Engineer: The site on this TGS domain-containing protein from Nitrososphaeria mixes acidic loops, basic side chains and exposed hydrophobic residues. How does a minibinder of 90 residues satisfy all three kinds of chemistry at once?

The target sequence is MLKESIFNRLEFIRIYMRPKGEKTDYEEPLIVRKGTRVKDICAKLHRNMLRDFRFALVSGKSAKFEGQKVGLDHVMLDEDVLTIIKKINAI

The starting binder is SPDNPNDPLDLYFRLRRAFRAAGIKISSDALSVILNALTDPGEADAAIDVLKAAVPKSKFKGLEKVIEDNKENGLPPATTVDKIIAALAQ

Backbone model:
């Protein structure tokens, strides 16, 4: 009876990270609040991560299709899969 | 290989893979604290605290030394990650 109801009342969601070219990490999700955007996730991981952000790929409830390209303002939903694509530092 | 060896996203995933290979579970929040300490000496104590909670005693002193050396010397983040990986592999 006291299963997921506490989690839902605290308005937390699970975001699964998928590194580019690798399998999704389902074992260690990011736990973030409902309404979290891609930019908030980047800032949470490291304060300088936004500098080299290019776009993200999202699968799950917030995406119209698997691997949808999104920007920093995209709002995440529970159990979304997120891949962050960084800029290429070419000369 | 990445064009910027100190890119925070690449270093985050390098650390996650290293801790997983060592059989040590570590949260994304704890990894973020460690990663931020690589670029901010004022975060060194927080990184030491999360390492103390996450790693076995046998590995903690080596990792503590790596964080303290980075705090004192201001090493490139990728260099400190290399040292963390080496300490985890022992």
């Amino acid at each position: 009876m006291l299963k997921e109801s506490i989690f839902n009342r605290l308005e937390f969601i699970r975001i699964y990270m998928r590194p580019k070219g690798e399998k999704t990490d389902y074992e260690e999700p990011l736990i973030v609040r409902k309404g979290t955007r891609v930019k908030d996730i980047c800032a949470k991981l490291h304060r300088n991560m936004l500098r080299d952000f290019r776009f993200a790929l999202v699968s799950g409830k917030s995406a119209k299709f698997e691997g949808q390209k999104v920007g920093l303002d995209h709002v995440m939903l529970d159990e979304d899969v997120l891949t962050i694509i960084k800029k290429i530092n070419a000369i | 290989s990445p064009d910027n060896p100190n890119d925070p996203l690449d270093l985050y995933f390098r650390l996650r893979r290293a801790f997983r290979a060592a059989g040590i579970k570590i949260s994304s929040d704890a990894l973020s604290v460690i990663l931020n300490a690589l670029t901010d000496p004022g975060e060194a104590d927080a990184a030491i605290d999360v390492l103390k909670a996450a790693v076995p005693k046998s590995k903690f002193k080596g990792l503590e030394k790596v964080i303290e050396d980075n705090k004192e010397n201001g090493l490139p983040p990728a260099t400190t990650v290399d040292k963390i990986i080496a300490a985890l592999a022992q």

Analyst: All structures and effects here are predictions, and none rests on a binding measurement. At the start, the binder's helix 1 lays L9, Y12 and F13 against hydrophobic target residues, while its arginines face the target's E22 and D25. Helix 2 runs along the target's K44 to R47. Each variant is compared with the parent, the best design up to that point.

Engineer: What does R20L do in the binder's helix 1?

Analyst: It is predicted to bind much more weakly. R20 forms a salt bridge with the target's D25, and the leucine variant has no reliable docked position. Leucine cannot pair with a carboxylate, so the lost charge is a likely cause.

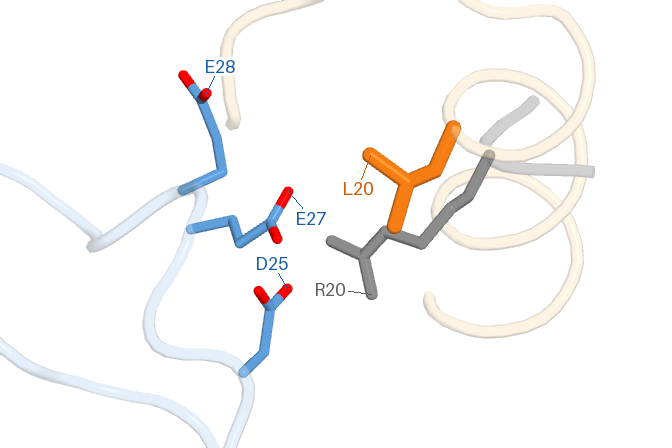
R20L near the target's D25, E27 and E28, with the old side chain gray, the new one orange and target residues blue. Here and below, any dashes link polar atoms that lie close in one sampled model; the discussion ignores those that don't recur across predictions.

Engineer: And N36D, in helix 2?

Analyst: This mutation is predicted to weaken binding greatly. N36 rests against the target's H46 and R47 and hydrogen bonds to R47, including its backbone. With aspartate, the complex becomes uncertain. Asparagine can both donate and accept hydrogen bonds, whereas aspartate only accepts, which may outweigh any attraction to the arginine.

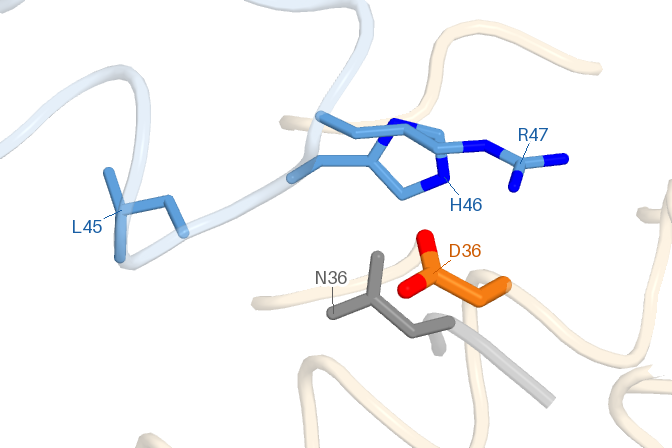
N36D with the target's L45, H46 and R47.

Engineer: How does S27E fare, in the loop before helix 2?

Analyst: Much weaker binding is predicted. S27 has no lasting contact with the target, and the variant cannot be placed with confidence, so contacts offer no explanation. Repulsion from the target's nearby E28 is one possibility.

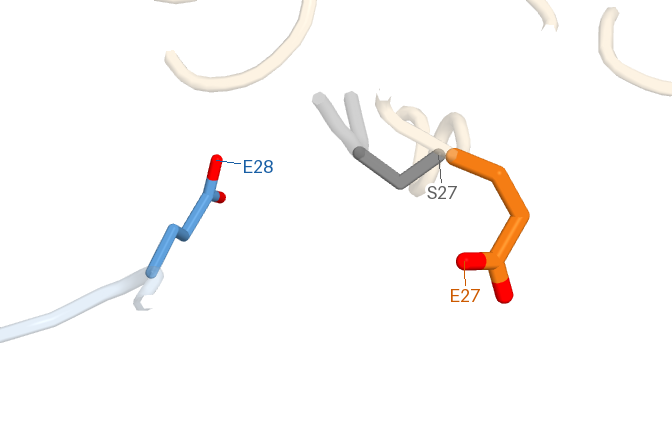
S27E beside the target's E28.

Engineer: What about T39D in helix 2?

Analyst: That variant is predicted to bind more tightly and becomes the parent. T39 touches the target's H46 and hydrogen bonds to it. Aspartate keeps that bond and adds a salt bridge and a backbone hydrogen bond with the target's R47. The binder's N36 also gains a backbone bond to R47, while its E43 loses a salt bridge there. A short acid seems well placed to engage both target residues.

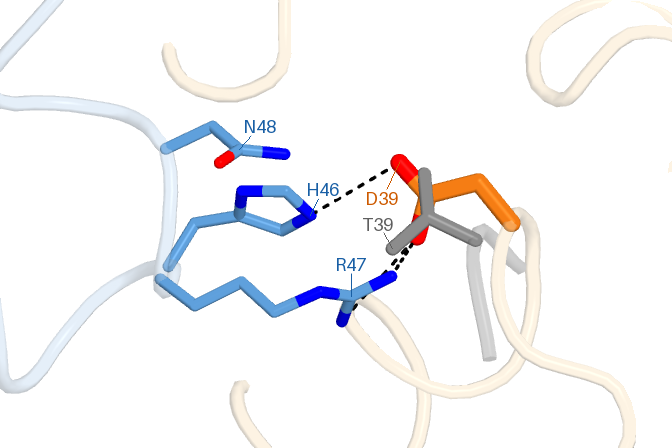
T39D with the target's H46, R47 and N48.

Engineer: What happens with L35Q, one turn earlier?

Analyst: Binding is predicted to weaken sharply. L35 lies against the target's H46, and glutamine leaves no dependable model of the complex. The histidine ring probably favors a nonpolar neighbor here, since an amide is costly to shield from water.

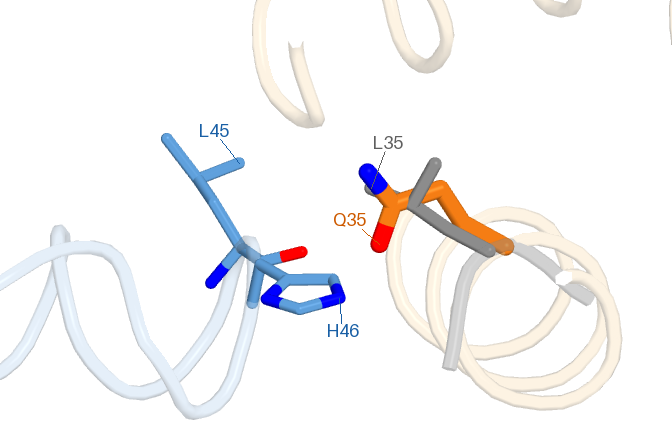
L35Q with the target's L45 and H46.

Engineer: And R17E, in helix 1?

Analyst: It is predicted to bind more weakly. R17 pairs with the target's E22, whereas glutamate finds no stable partner, and the binder's R16 also loses contact with the target's E28. Presenting an acid to an acidic loop plausibly accounts for this.

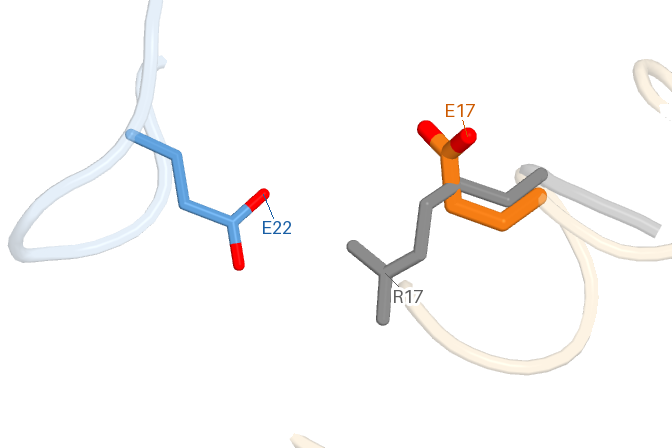
R17E opposite the target's E22.

Engineer: What does D39Y do?

Analyst: The variant is predicted to bind far more weakly. D39 bonds to the target's H46 and R47, but with tyrosine no convincing arrangement emerges. The ring removes the negative charge and may also be too bulky for this spot.

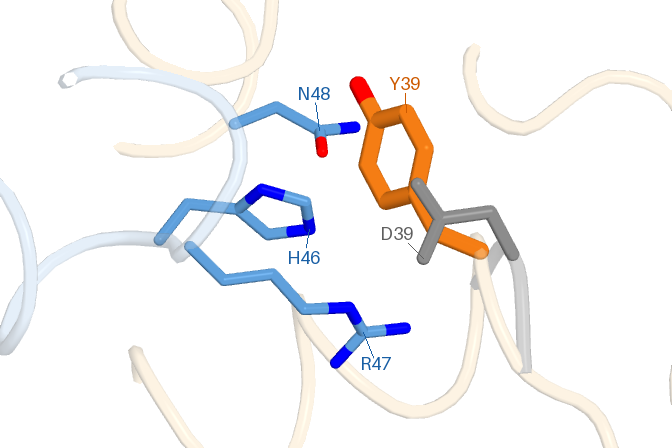
D39Y with the target's H46, R47 and N48.

Engineer: And D39G?

Analyst: Glycine is predicted to weaken binding too, though less severely. The bonds from this position to the target's H46 and R47 disappear, and a new contact between the binder's L9 and the target's K86 does not compensate. This suggests that the aspartate contributes directly, since simply vacating the space has a cost.

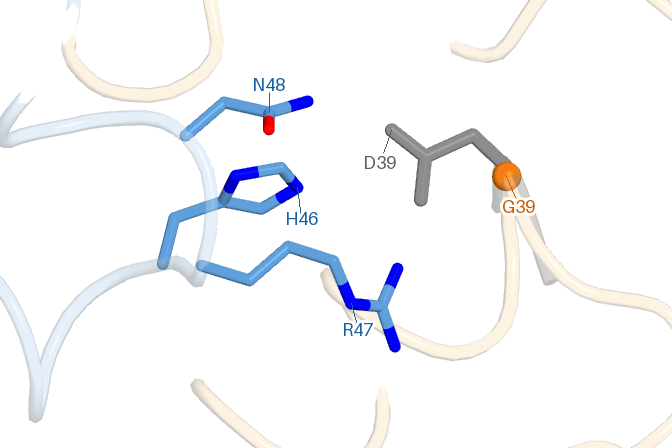
D39G with the target's H46, R47 and N48.

Engineer: How about S28G, at the start of the binder's helix 2?

Analyst: The prediction is weaker binding. Serine grazes the target's L30 and K44, and glycine only L30. The binder's S32 loses its hydrogen bond to the backbone of the target's L45. Binder R16 shifts its packing from the target's E28 to D25, and binder L9 picks up the target's K86. Glycine may loosen the start of the helix.

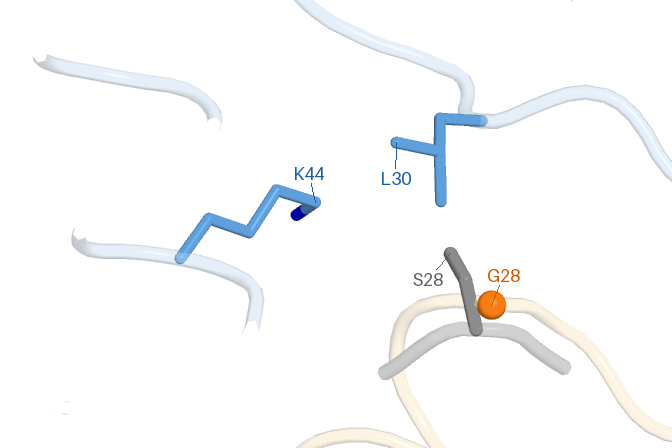
S28G with the target's L30 and K44.

Engineer: And S28R?

Analyst: This one is predicted to bind much more weakly. Serine's light contact with the target's L30 and K44 gives way to a complex with no trustworthy geometry. Arginine could crowd the site or repel K44. With the glycine result, that points to a small side chain here.

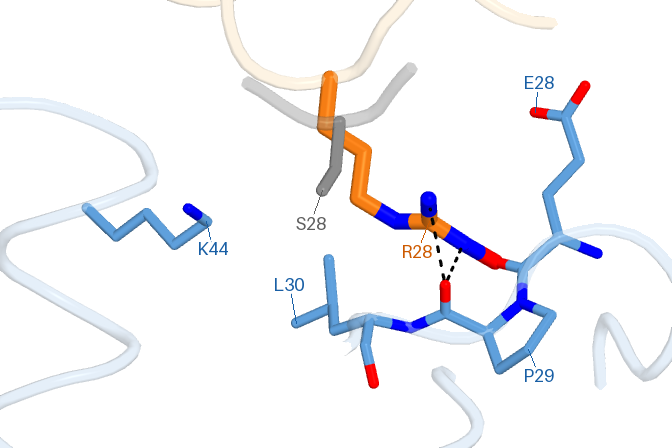
S28R with the target's E28, P29, L30 and K44.

Engineer: What comes of R16Y in helix 1?

Analyst: It is predicted to weaken binding substantially. R16 lies along the target's E28, and the tyrosine variant has no well-defined binding mode. A flexible, positive side chain probably suits this acidic stretch better than a rigid, neutral ring.

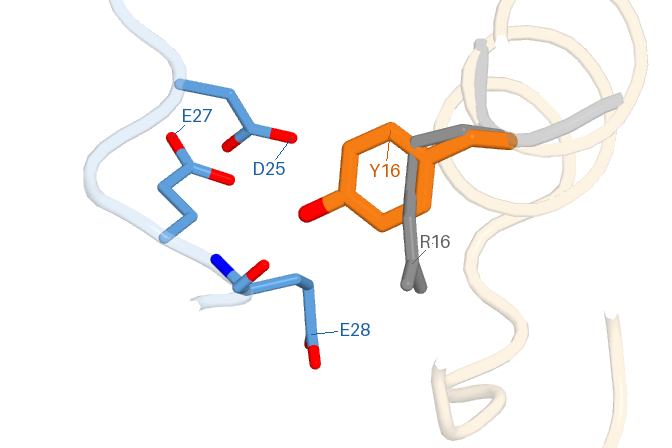
R16Y laid onto the parent's pose, with the target's D25, E27 and E28.

Engineer: What does N36D do now that the parent carries D39?

Analyst: Again, binding is predicted to be far weaker. N36 here touches the target's H46 and makes several hydrogen bonds with R47, while the aspartate variant docks unreliably. The same outcome in both backgrounds supports a need for the neutral amide.

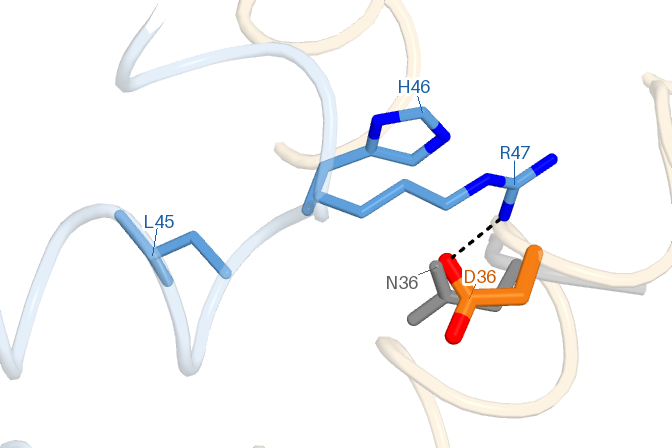
N36D in the D39 parent, with the target's L45, H46 and R47.

Engineer: And A54V, in helix 3?

Analyst: It is predicted to strengthen binding, so it is carried forward. Neither alanine nor valine holds a contact with the target, although the binder's D40 now leans on the target's R47. Valine may adjust packing within the binder, but the contacts do not establish a cause.

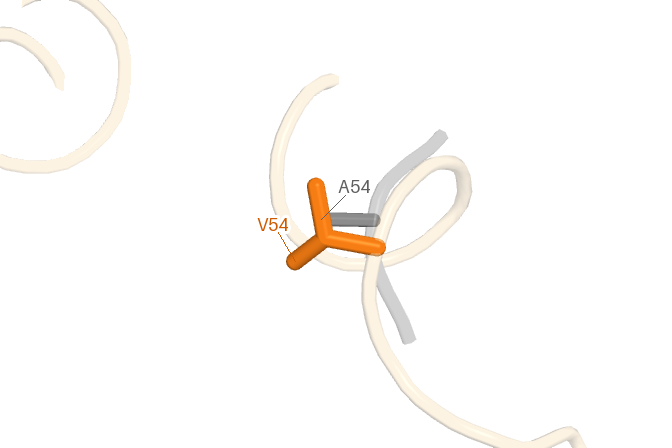
A54V, with no target residue close enough to be drawn.

Engineer: What about K61A in helix 4?

Analyst: Predicted binding is essentially unchanged, and the parent keeps K61. Neither residue engages the target, consistent with this charge mattering little to the interface.

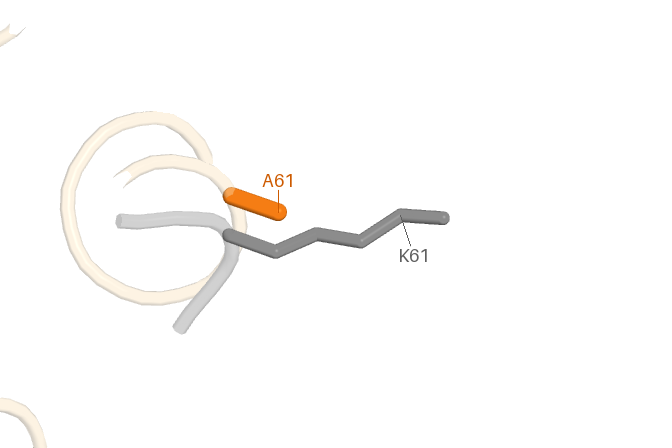
K61A, with no target residue near enough to show.

Engineer: How does F13I fare in helix 1?

Analyst: The variant is predicted to bind much more weakly. F13 covers the target's M17 and P19, and with isoleucine the binder's placement is doubtful. Hydrophobicity alone seems insufficient, perhaps because a shorter, branched side chain cannot replace a flat ring against proline.

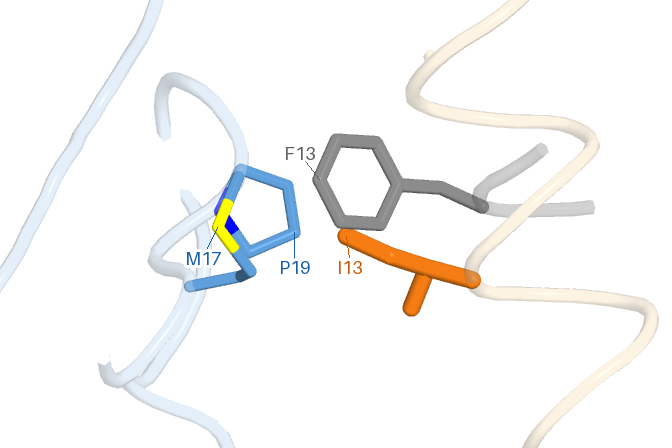
F13I with the target's M17 and P19.

Engineer: And F13Y?

Analyst: Tyrosine is predicted to strengthen binding and joins the parent. Its ring stays on the target's P19, though the M17 contact drops out in this model. The binder's S28 gains a hydrogen bond to the backbone of the target's E28, while binder R16 loses a salt bridge with that glutamate. Keeping the ring probably preserves the fit, but no hydrogen bond from the new hydroxyl appears to explain the gain.

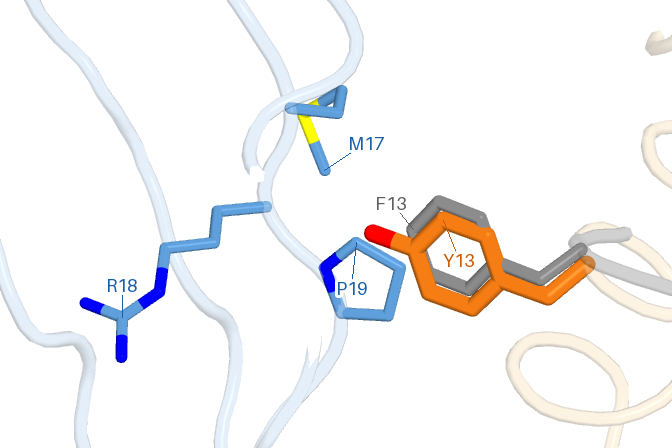
F13Y with the target's M17, R18 and P19.

Engineer: What does D39E do?

Analyst: It is predicted to bind more weakly. Glutamate keeps the hydrogen bond to the target's H46 but loses aspartate's salt bridge and backbone bond with R47. The binder's N36 trades a hydrogen bond to R47 for packing, and its R16 and S28 lose bonds to the target's D25 and E28, respectively. New salt bridges, from binder D40 to target R47 and binder R20 to target E27, do not make up the difference. With the charge unchanged, the extra length is the likely problem.

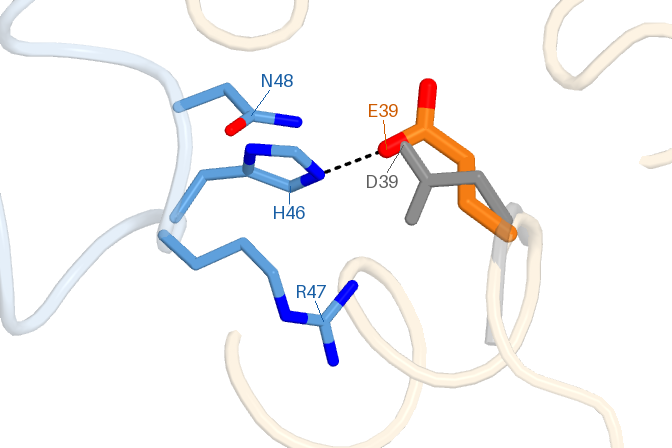
D39E with the target's H46, R47 and N48.

Engineer: And I26P, in the loop between helices 1 and 2?

Analyst: A large weakening of binding is predicted. I26 only brushes the target's E28, and proline makes no persistent contact. The binder's S28 also loses its bond to the backbone of that glutamate. These losses seem small for such an effect, so proline may be distorting the loop that positions the two helices.

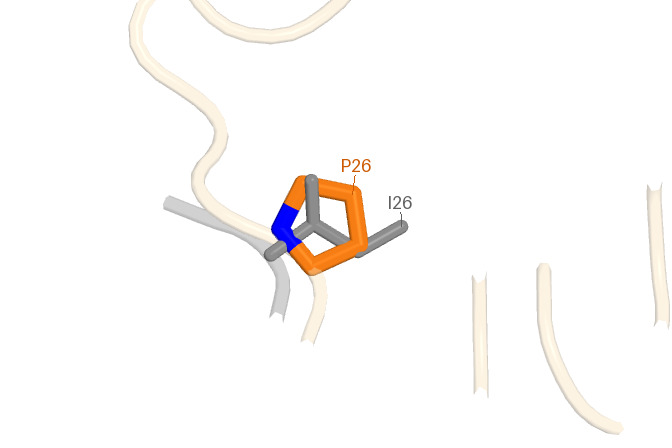
I26P, with no target residue close enough to be drawn.

Engineer: What about N70S in helix 4?

Analyst: This variant is predicted to bind more tightly and becomes the parent. Position 70 makes no sustained target contact with either residue. The binder's R20 gains a salt bridge with the target's E27, while its R16, S28 and D40 lose interactions with the target's D25, E28 and R47, respectively. That mixed exchange leaves the improvement unexplained.

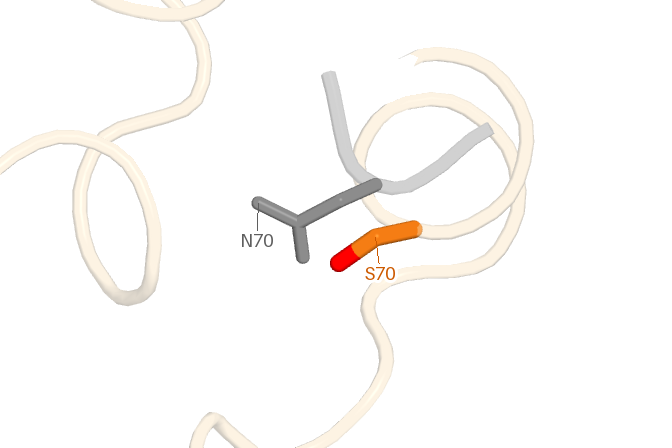
N70S, with no target residue near enough to show.

Engineer: Which design comes out best overall?

Analyst: The one carrying F13Y, T39D, A54V and N70S. It is predicted to bind much more tightly than the starting design, with a confidently modelled interface.

Its sequence is SPDNPNDPLDLYYRLRRAFRAAGIKISSDALSVILNALDDPGEADAAIDVLKAVVPKSKFKGLEKVIEDSKENGLPPATTVDKIIAALAQ

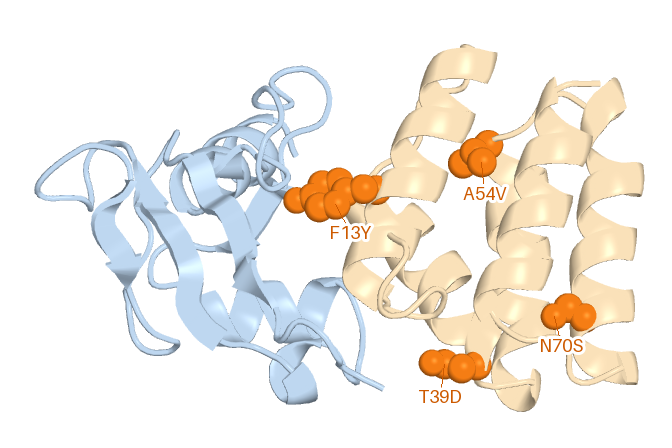
The whole final complex, with the target pale blue, the binder pale orange and side chains that differ from the start as orange spheres.

Engineer: So what does this target want from a binder?

Analyst: On helix 1, the predictions favor an aromatic ring at position 13, preferably tyrosine, which covers the target's M17 and P19 in the final model. They also favor arginines at 16, 17 and 20, facing the target's E22, D25, E27 and E28. The binder's P8, L9 and Y12 add hydrophobic contact, though no variant tests them.

On helix 2, they favor leucine at 35, asparagine at 36 and aspartate at 39, gathered around the target's H46 and R47, with a small serine at 28. The binder's D29 and S32, also untested, engage the target's K44 and L45. Away from the interface, V54 and S70 are favored for unclear reasons.

The predictions argue against removing the positive charges facing the acidic loop, or placing proline at binder position 26, glutamate at 27, or glycine or arginine at 28. Near the target's R47, negative charge alone is not enough: aspartate is favored at binder position 39 but disfavored at 36, and even the slightly longer glutamate at 39 is predicted to weaken binding.